Designing a Minibinder for an Archaeal Adenylate Kinase

A surface that mixes charged side chains with hydrophobic ones poses a chemical problem: a binder has to cover nonpolar groups without taking water from charges for which it offers no partner. Our target, an archaeal adenylate kinase, presents such a site, spread over helices and loops. Every structure and outcome here comes from prediction, and none from measurement.

The target sequence is: MPNFVLFGAPGAGKGTLAGKIKSFSPVVHISTGDLFRANIKGDTPIGKEAKSFIDSGRLVPDSVVIDMVKDRIAQDDVKQNGFMLDGFPRTLDQSKALSNIASLDVVVVIDIPKEDLKNRILGRYSCPKCGKIYNIYNDELKPKIEGKCDTCTNTELTHRSDDNEETFEKRWNTYLSQSEEVINYYSETAGLVQKIDGRKTMSYTEQELKQILRI

The starting design, a helical minibinder of 92 residues, is: MKKYTREEEIEKLRDIGYYMASMKGQPQSEEFKKLREEIREVVGNGSEEDLEKILNNKELLKKMKDLYILSGEDDEDHEEFLDALEEKYLKQ

Each round mutates the best binder so far, the incumbent, and is judged against it. Mutations always refer to the binder.

Round 1 makes Gln26Met in the loop after helix 1, and the binder's predicted hold on the target is about unchanged. Methionine rests against target Arg90 and Thr91 as glutamine does, suggesting that this contact needs no amide. Next door, binder Pro27 loses its backbone hydrogen bond to target Gln178 at no evident net cost. The starting design remains the incumbent.

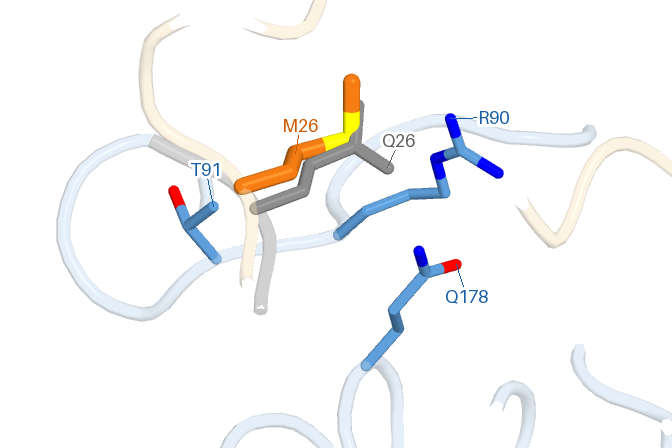
Gln26Met, with the old side chain in gray, the new one in orange, and target Arg90, Thr91 and Gln178 in blue. These views use one predicted model apiece and draw its polar contacts as dashes; a bond that most other predictions lack is treated as absent in the text.

In round 2, the loop variant Asn45Gln is predicted to engage the target about as strongly as the incumbent does. Both amides lie against target Asp55, and the extra methylene reaches no new partner. Asn45 stays.

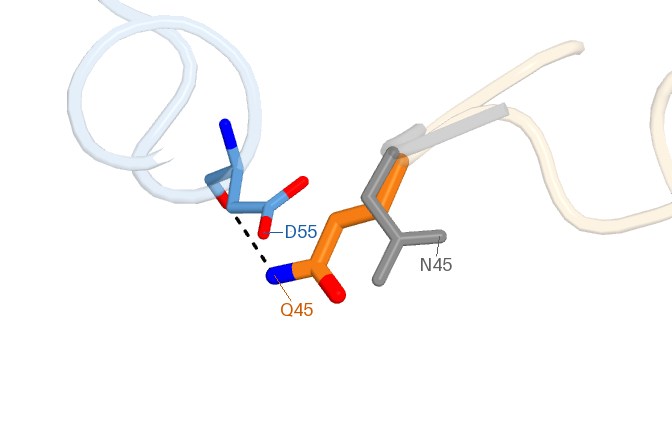
Asn45Gln with target Asp55.

Round 3 combines the loop mutations Lys24Met and Glu73Trp, which, from what the model says, likely diminish binding. Met24 keeps the lysine's contact with target Leu59 but loses Val60. Trp73 keeps a backbone hydrogen bond to target Arg171, but only leans on Arg90, where glutamate forms a salt bridge. Losing that charge pair is a plausible cause, although the two mutations are not separated here. Neither is kept.

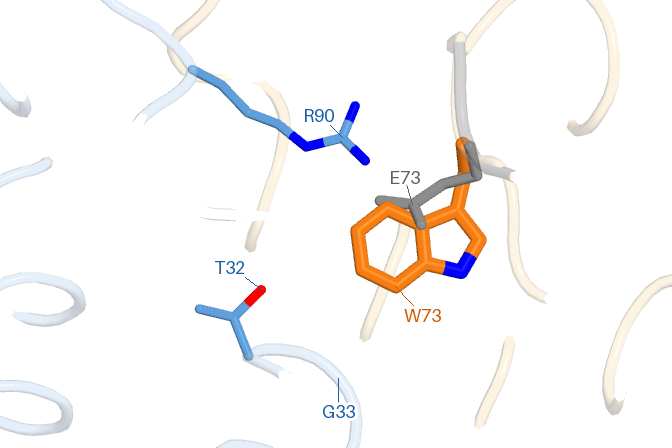
Glu73Trp with target Thr32, Gly33 and Arg90.

Round 4 sets Ser71Asp and Glu73Asp, in the loop between helices 4 and 5, against the incumbent, and the prediction is worse. Position 71 loses its backbone hydrogen bond to target Gln178, and binder Pro27 comes away from target Ser177 and Gln178. Asp73 retains the negative charge but makes neither the bridge to target Arg90 nor the bond to Arg171, perhaps because it is one methylene shorter. Both mutations are dropped.

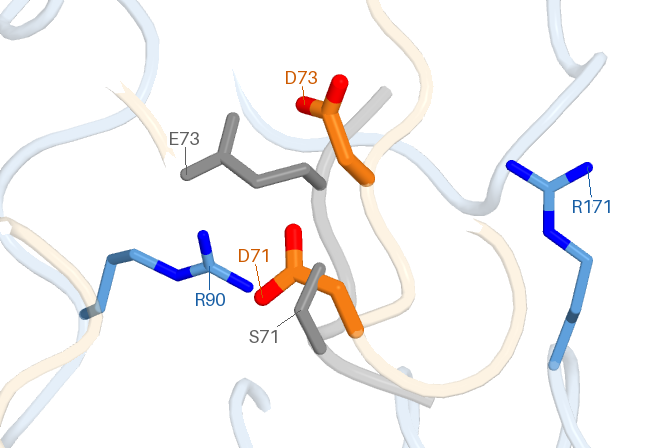
Ser71Asp and Glu73Asp with target Arg90 and Arg171.

Round 5 places Arg40His in helix 2, and the modelled hold on the target is essentially the same. Arginine donates a hydrogen bond to the backbone of target Gly57; histidine bonds instead to the backbone of target Ile54 and touches Ser56 and Gly57. One backbone contact seems to substitute for another, and the incumbent stands.

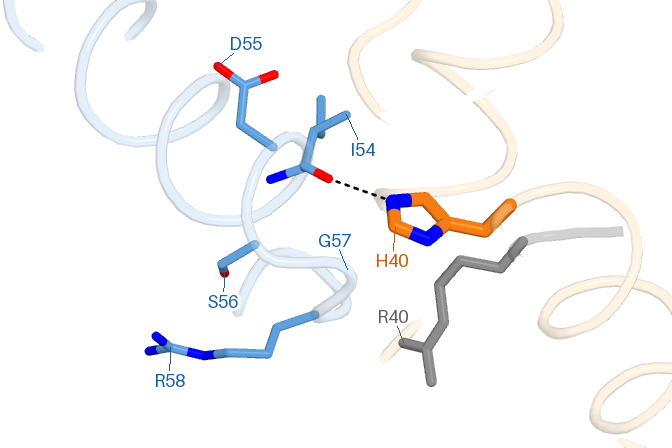
Arg40His with the target stretch from Ile54 to Arg58.

In round 6, the helix 5 variant Asp83Glu is expected to bind about as strongly as the incumbent. The longer acid keeps the salt bridge to target Arg160 and adds some packing there, but it also remains near the like charge of target Asp162. The electrostatic balance probably changes little. Asp83 stays.

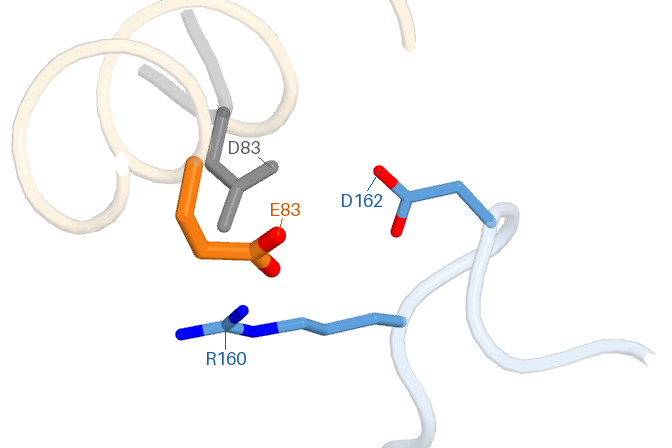
Asp83Glu with target Arg160 and Asp162.

Round 7 pairs Asn45His with Asp83Gln, and the model suggests little or no effect on binding. His45 adds a hydrogen bond to the backbone of target Asp55. Gln83 trades the salt bridge with target Arg160 for a hydrogen bond and packing, while removing the like charge beside target Asp162. Giving up an attraction and a repulsion together may roughly cancel. Neither mutation is carried forward.

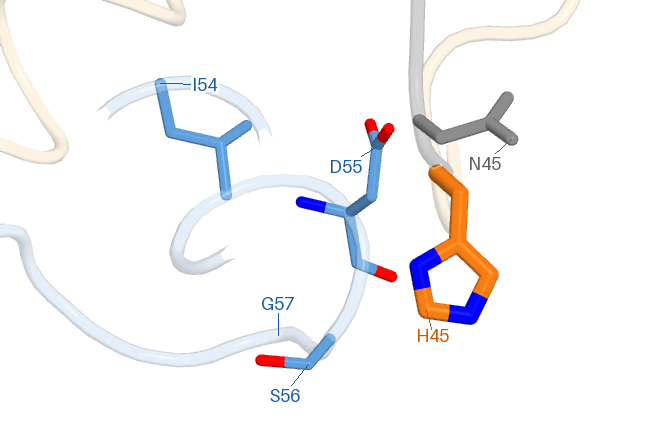
Asn45His with target Ile54, Asp55, Ser56 and Gly57.

Round 8 compares the loop mutations Gly25Gln and Glu73Gln with the incumbent, and the computed result is worse. Gln25, like glycine, only grazes the target. Gln73 has glutamate's length and keeps the backbone bond to target Arg171, but offers Arg90 a neutral hydrogen bond in place of a salt bridge. All three replacements of Glu73 lose this bridge and fare worse, suggesting that charge and reach both matter, though each comes with a second mutation. The pair is discarded.

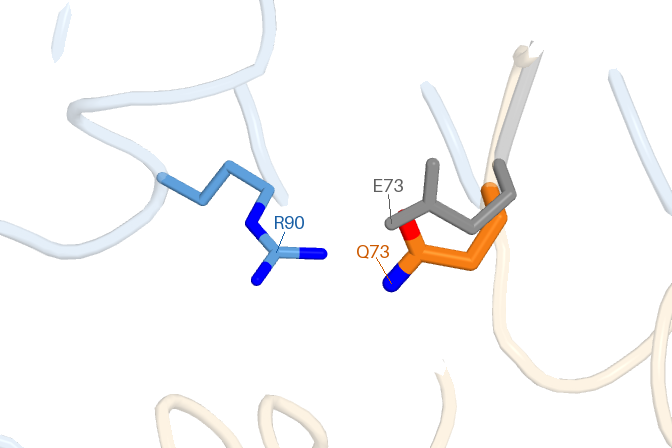
Glu73Gln with target Arg90.

Round 9 tries Ser71Glu alone, and the predicted hold is weaker. The backbone hydrogen bond at position 71 moves from target Gln178 to Arg90. Despite new contacts elsewhere, binder Gln26 leaves target Thr91 and binder Pro27 leaves target Ser177. Since Asp71 accompanies a similar loss at Pro27, an acid here may disturb how the two loops sit on the target. Ser71 stays.

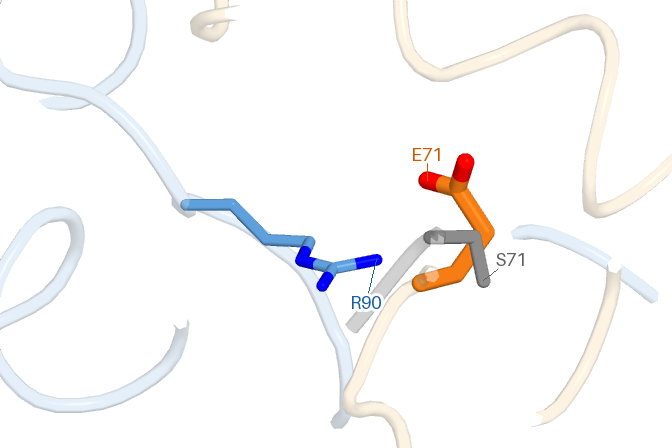
Ser71Glu with target Arg90.

In round 10, the Lys24Glu variant is predicted to engage the target about as well as the incumbent. Glu24 touches target Leu59 but no longer Val60, and the reversed charge finds no partner. Met24 shows the same contact loss in round 3, which makes position 73 the likelier source of that decline. The starting design is still the incumbent.

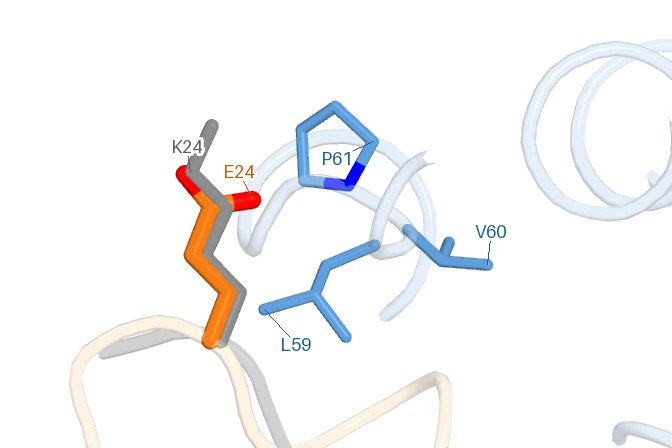
Lys24Glu with target Leu59, Val60 and Pro61.

Round 11 brings Tyr18Ile, Gly25Ser and Arg40Leu, which according to the model likely enhance binding. In helix 1, Ile18 preserves tyrosine's hydrophobic contacts with target Ile40 and Ile54, while its neighbor Tyr19 gains a hydrogen bond to target Thr32 and packing against Phe36. Ser25 makes a hydrogen bond to target Asp62 that glycine lacks. Leu40 gives up the bond to target Gly57 and merely brushes Leu59. The credit cannot be divided, and all three mutations enter the new incumbent.

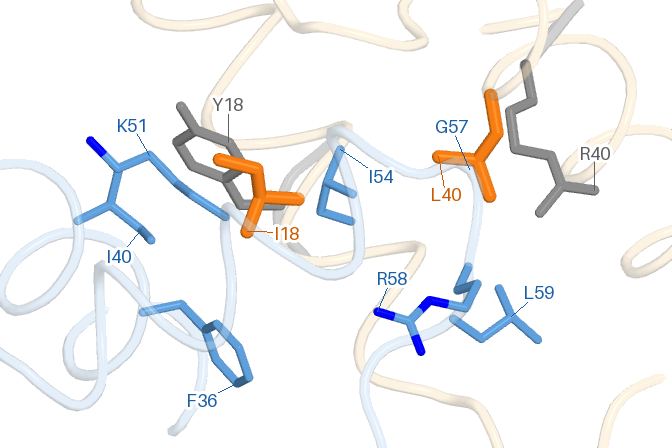
Tyr18Ile and Arg40Leu with target Phe36, Ile40, Ile54, Gly57 and Leu59.

Round 12 sets Lys24Glu against this incumbent, and the prediction is better. Where lysine lies against target Leu59 and Val60, Glu24 pairs backbone to backbone with target Val60, contacts Pro61 and hydrogen-bonds to the backbone of Asp62, despite that residue's like charge. Binder Tyr19 shifts from target Thr32 and Gly33 to the hydrophobic Ile40 and Ile54, and binder Met23 meets target Phe36. The mutation is kept. Compare round 10: the same substitution gives a different result, presumably because the intervening mutations let the loop settle differently.

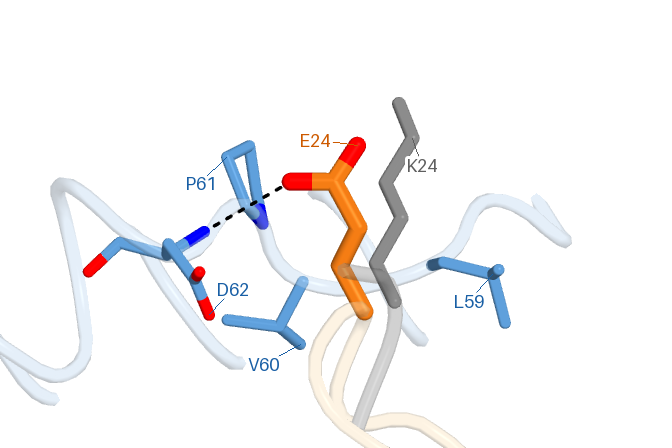
Lys24Glu with target Leu59, Val60, Pro61 and Asp62.

Round 13 makes Gln26Tyr and Glu76Asp, and the computed hold is about unchanged. Tyrosine turns a glancing contact with target Arg90 into packing, while the shorter acid in helix 5 loses a faint touch on target Gly15 and Thr16. Both changes appear peripheral, and neither is adopted.

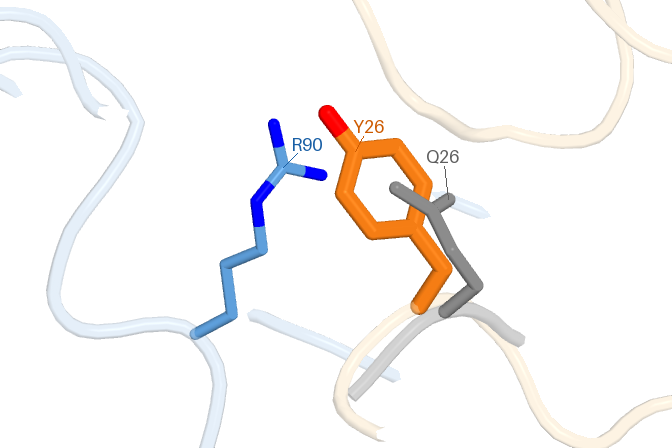
Gln26Tyr with target Arg90.

In round 14, Ile54His, in the binder's helix 3, is predicted to engage the target less strongly than the incumbent. Neither side chain has a lasting contact with the target, so direct contacts do not explain this. A polar ring replacing an aliphatic group might disturb the binder's own packing. In keeping with an indirect effect, binder Tyr19 slips from target Ile40 and Ile54 back to Thr32, and binder Asp15 loses a salt bridge to target Arg37. The binder keeps its isoleucine.

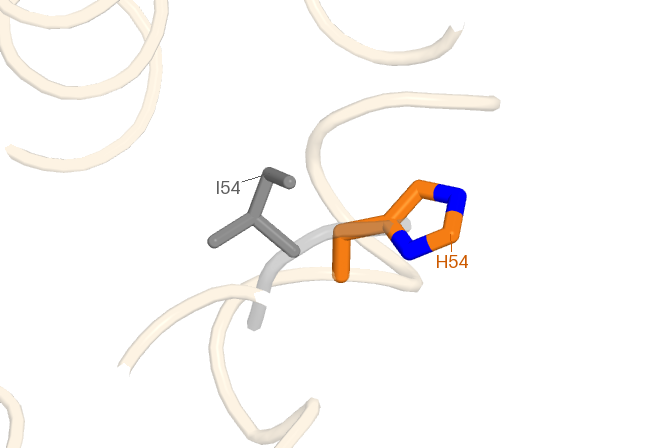
Binder Ile54His, with no target residue near enough to be drawn.

Round 15 combines Leu40Arg and Ile69Asn, which the model says likely strengthen binding. Leu40 makes no lasting contact, whereas the restored arginine lies against target Ile54 and hydrogen-bonds to its backbone. In helix 4, Ile69 rests against target Thr167 and Arg171; Asn69 keeps the threonine contact and bonds to target Asp162, so an amide may suit this polar patch better. Binder Ser25 also exchanges a bond to target Gln94 for a backbone bond to Gln178. Either mutation or both could supply the gain, and both are carried forward.

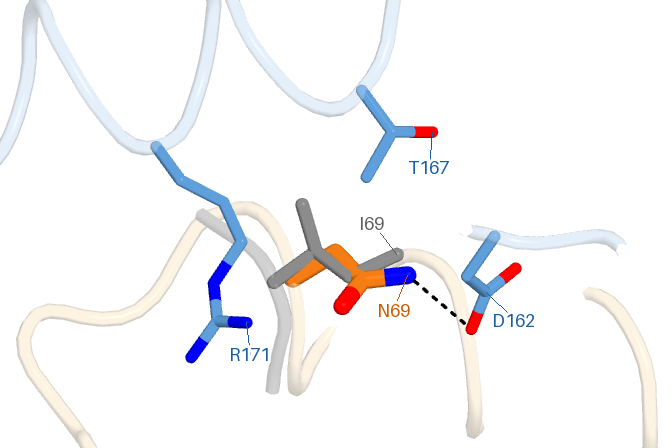
Ile69Asn with target Asp162, Thr167 and Arg171.

Round 16 weighs Ser25Tyr and Gln26Asp against the incumbent, and the predicted outcome is far worse. Tyr25 loses the backbone bond to target Gln178, and both new residues only skim the surface. Binder Glu24 loses its bond to the backbone of target Asp62, and binder Tyr19 again leaves target Ile40 and Ile54. The added bulk, the added charge or both may unseat the loop and the helix before it. Neither mutation is kept.

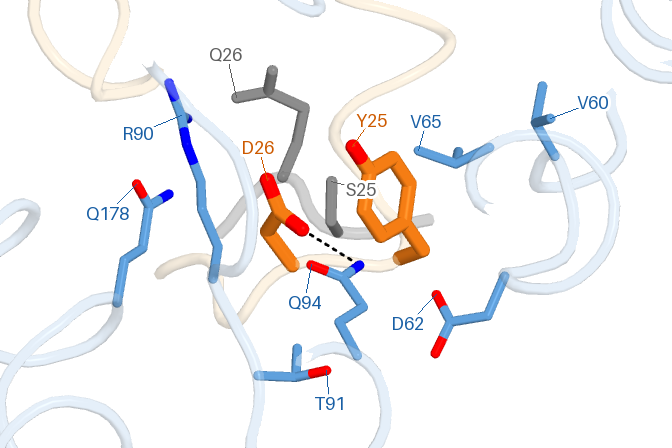
Ser25Tyr and Gln26Asp with target Asp62, Arg90, Thr91, Gln94 and Gln178.

The best design overall is the one from round 15, predicted to be far better than the start and modelled with a confident interface. It carries Tyr18Ile, Lys24Glu, Gly25Ser and Ile69Asn, with position 40 back at arginine.

Its sequence is: MKKYTREEEIEKLRDIGIYMASMESQPQSEEFKKLREEIREVVGNGSEEDLEKILNNKELLKKMKDLYNLSGEDDEDHEEFLDALEEKYLKQ

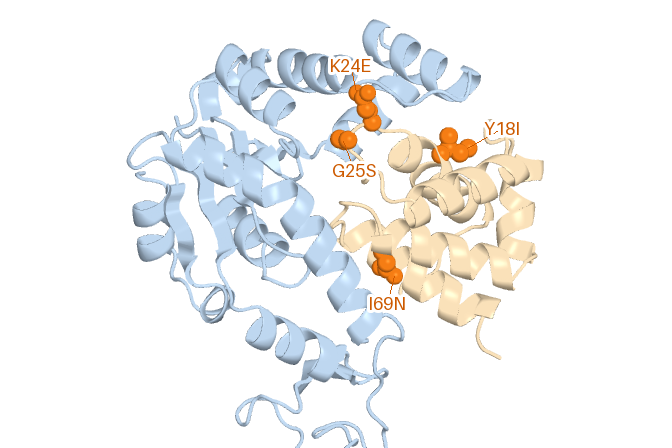
The final complex, with the target in pale blue, the binder in pale orange, and the side chains that differ from the start as orange spheres.

What does this target want from a binder? Over the hydrophobic patch of target Phe36, Ile40 and Ile54, the predictions favor aromatic or nonpolar side chains, supplied by binder Tyr19 and Met23. Beside that patch they favor hydrogen bonds to the target's backbone, from binder Ser22, Glu24 and Arg40, with a small polar residue at 25. Glutamate at 24 helps only in a suitable sequence context.

Across the charged surface, the favored design pairs binder acids with target bases: Glu11 with Lys41, Asp15 with Arg37, Glu31 with Lys170, Glu73 with Arg90, Glu79 with Arg171 and Asp83 with Arg160. Of these, glutamate at 73 has the most support, the charge at 83 appears dispensable, and the others are untested. Target Asp162 is met by binder Lys65 and an amide at 69, while binder position 45 tolerates several polar residues. The predictions argue against shortening or neutralizing Glu73, placing an acid at 71, combining bulk at 25 with an acid at 26, and putting histidine in place of the binder's own Ile54, even though it lies outside the interface.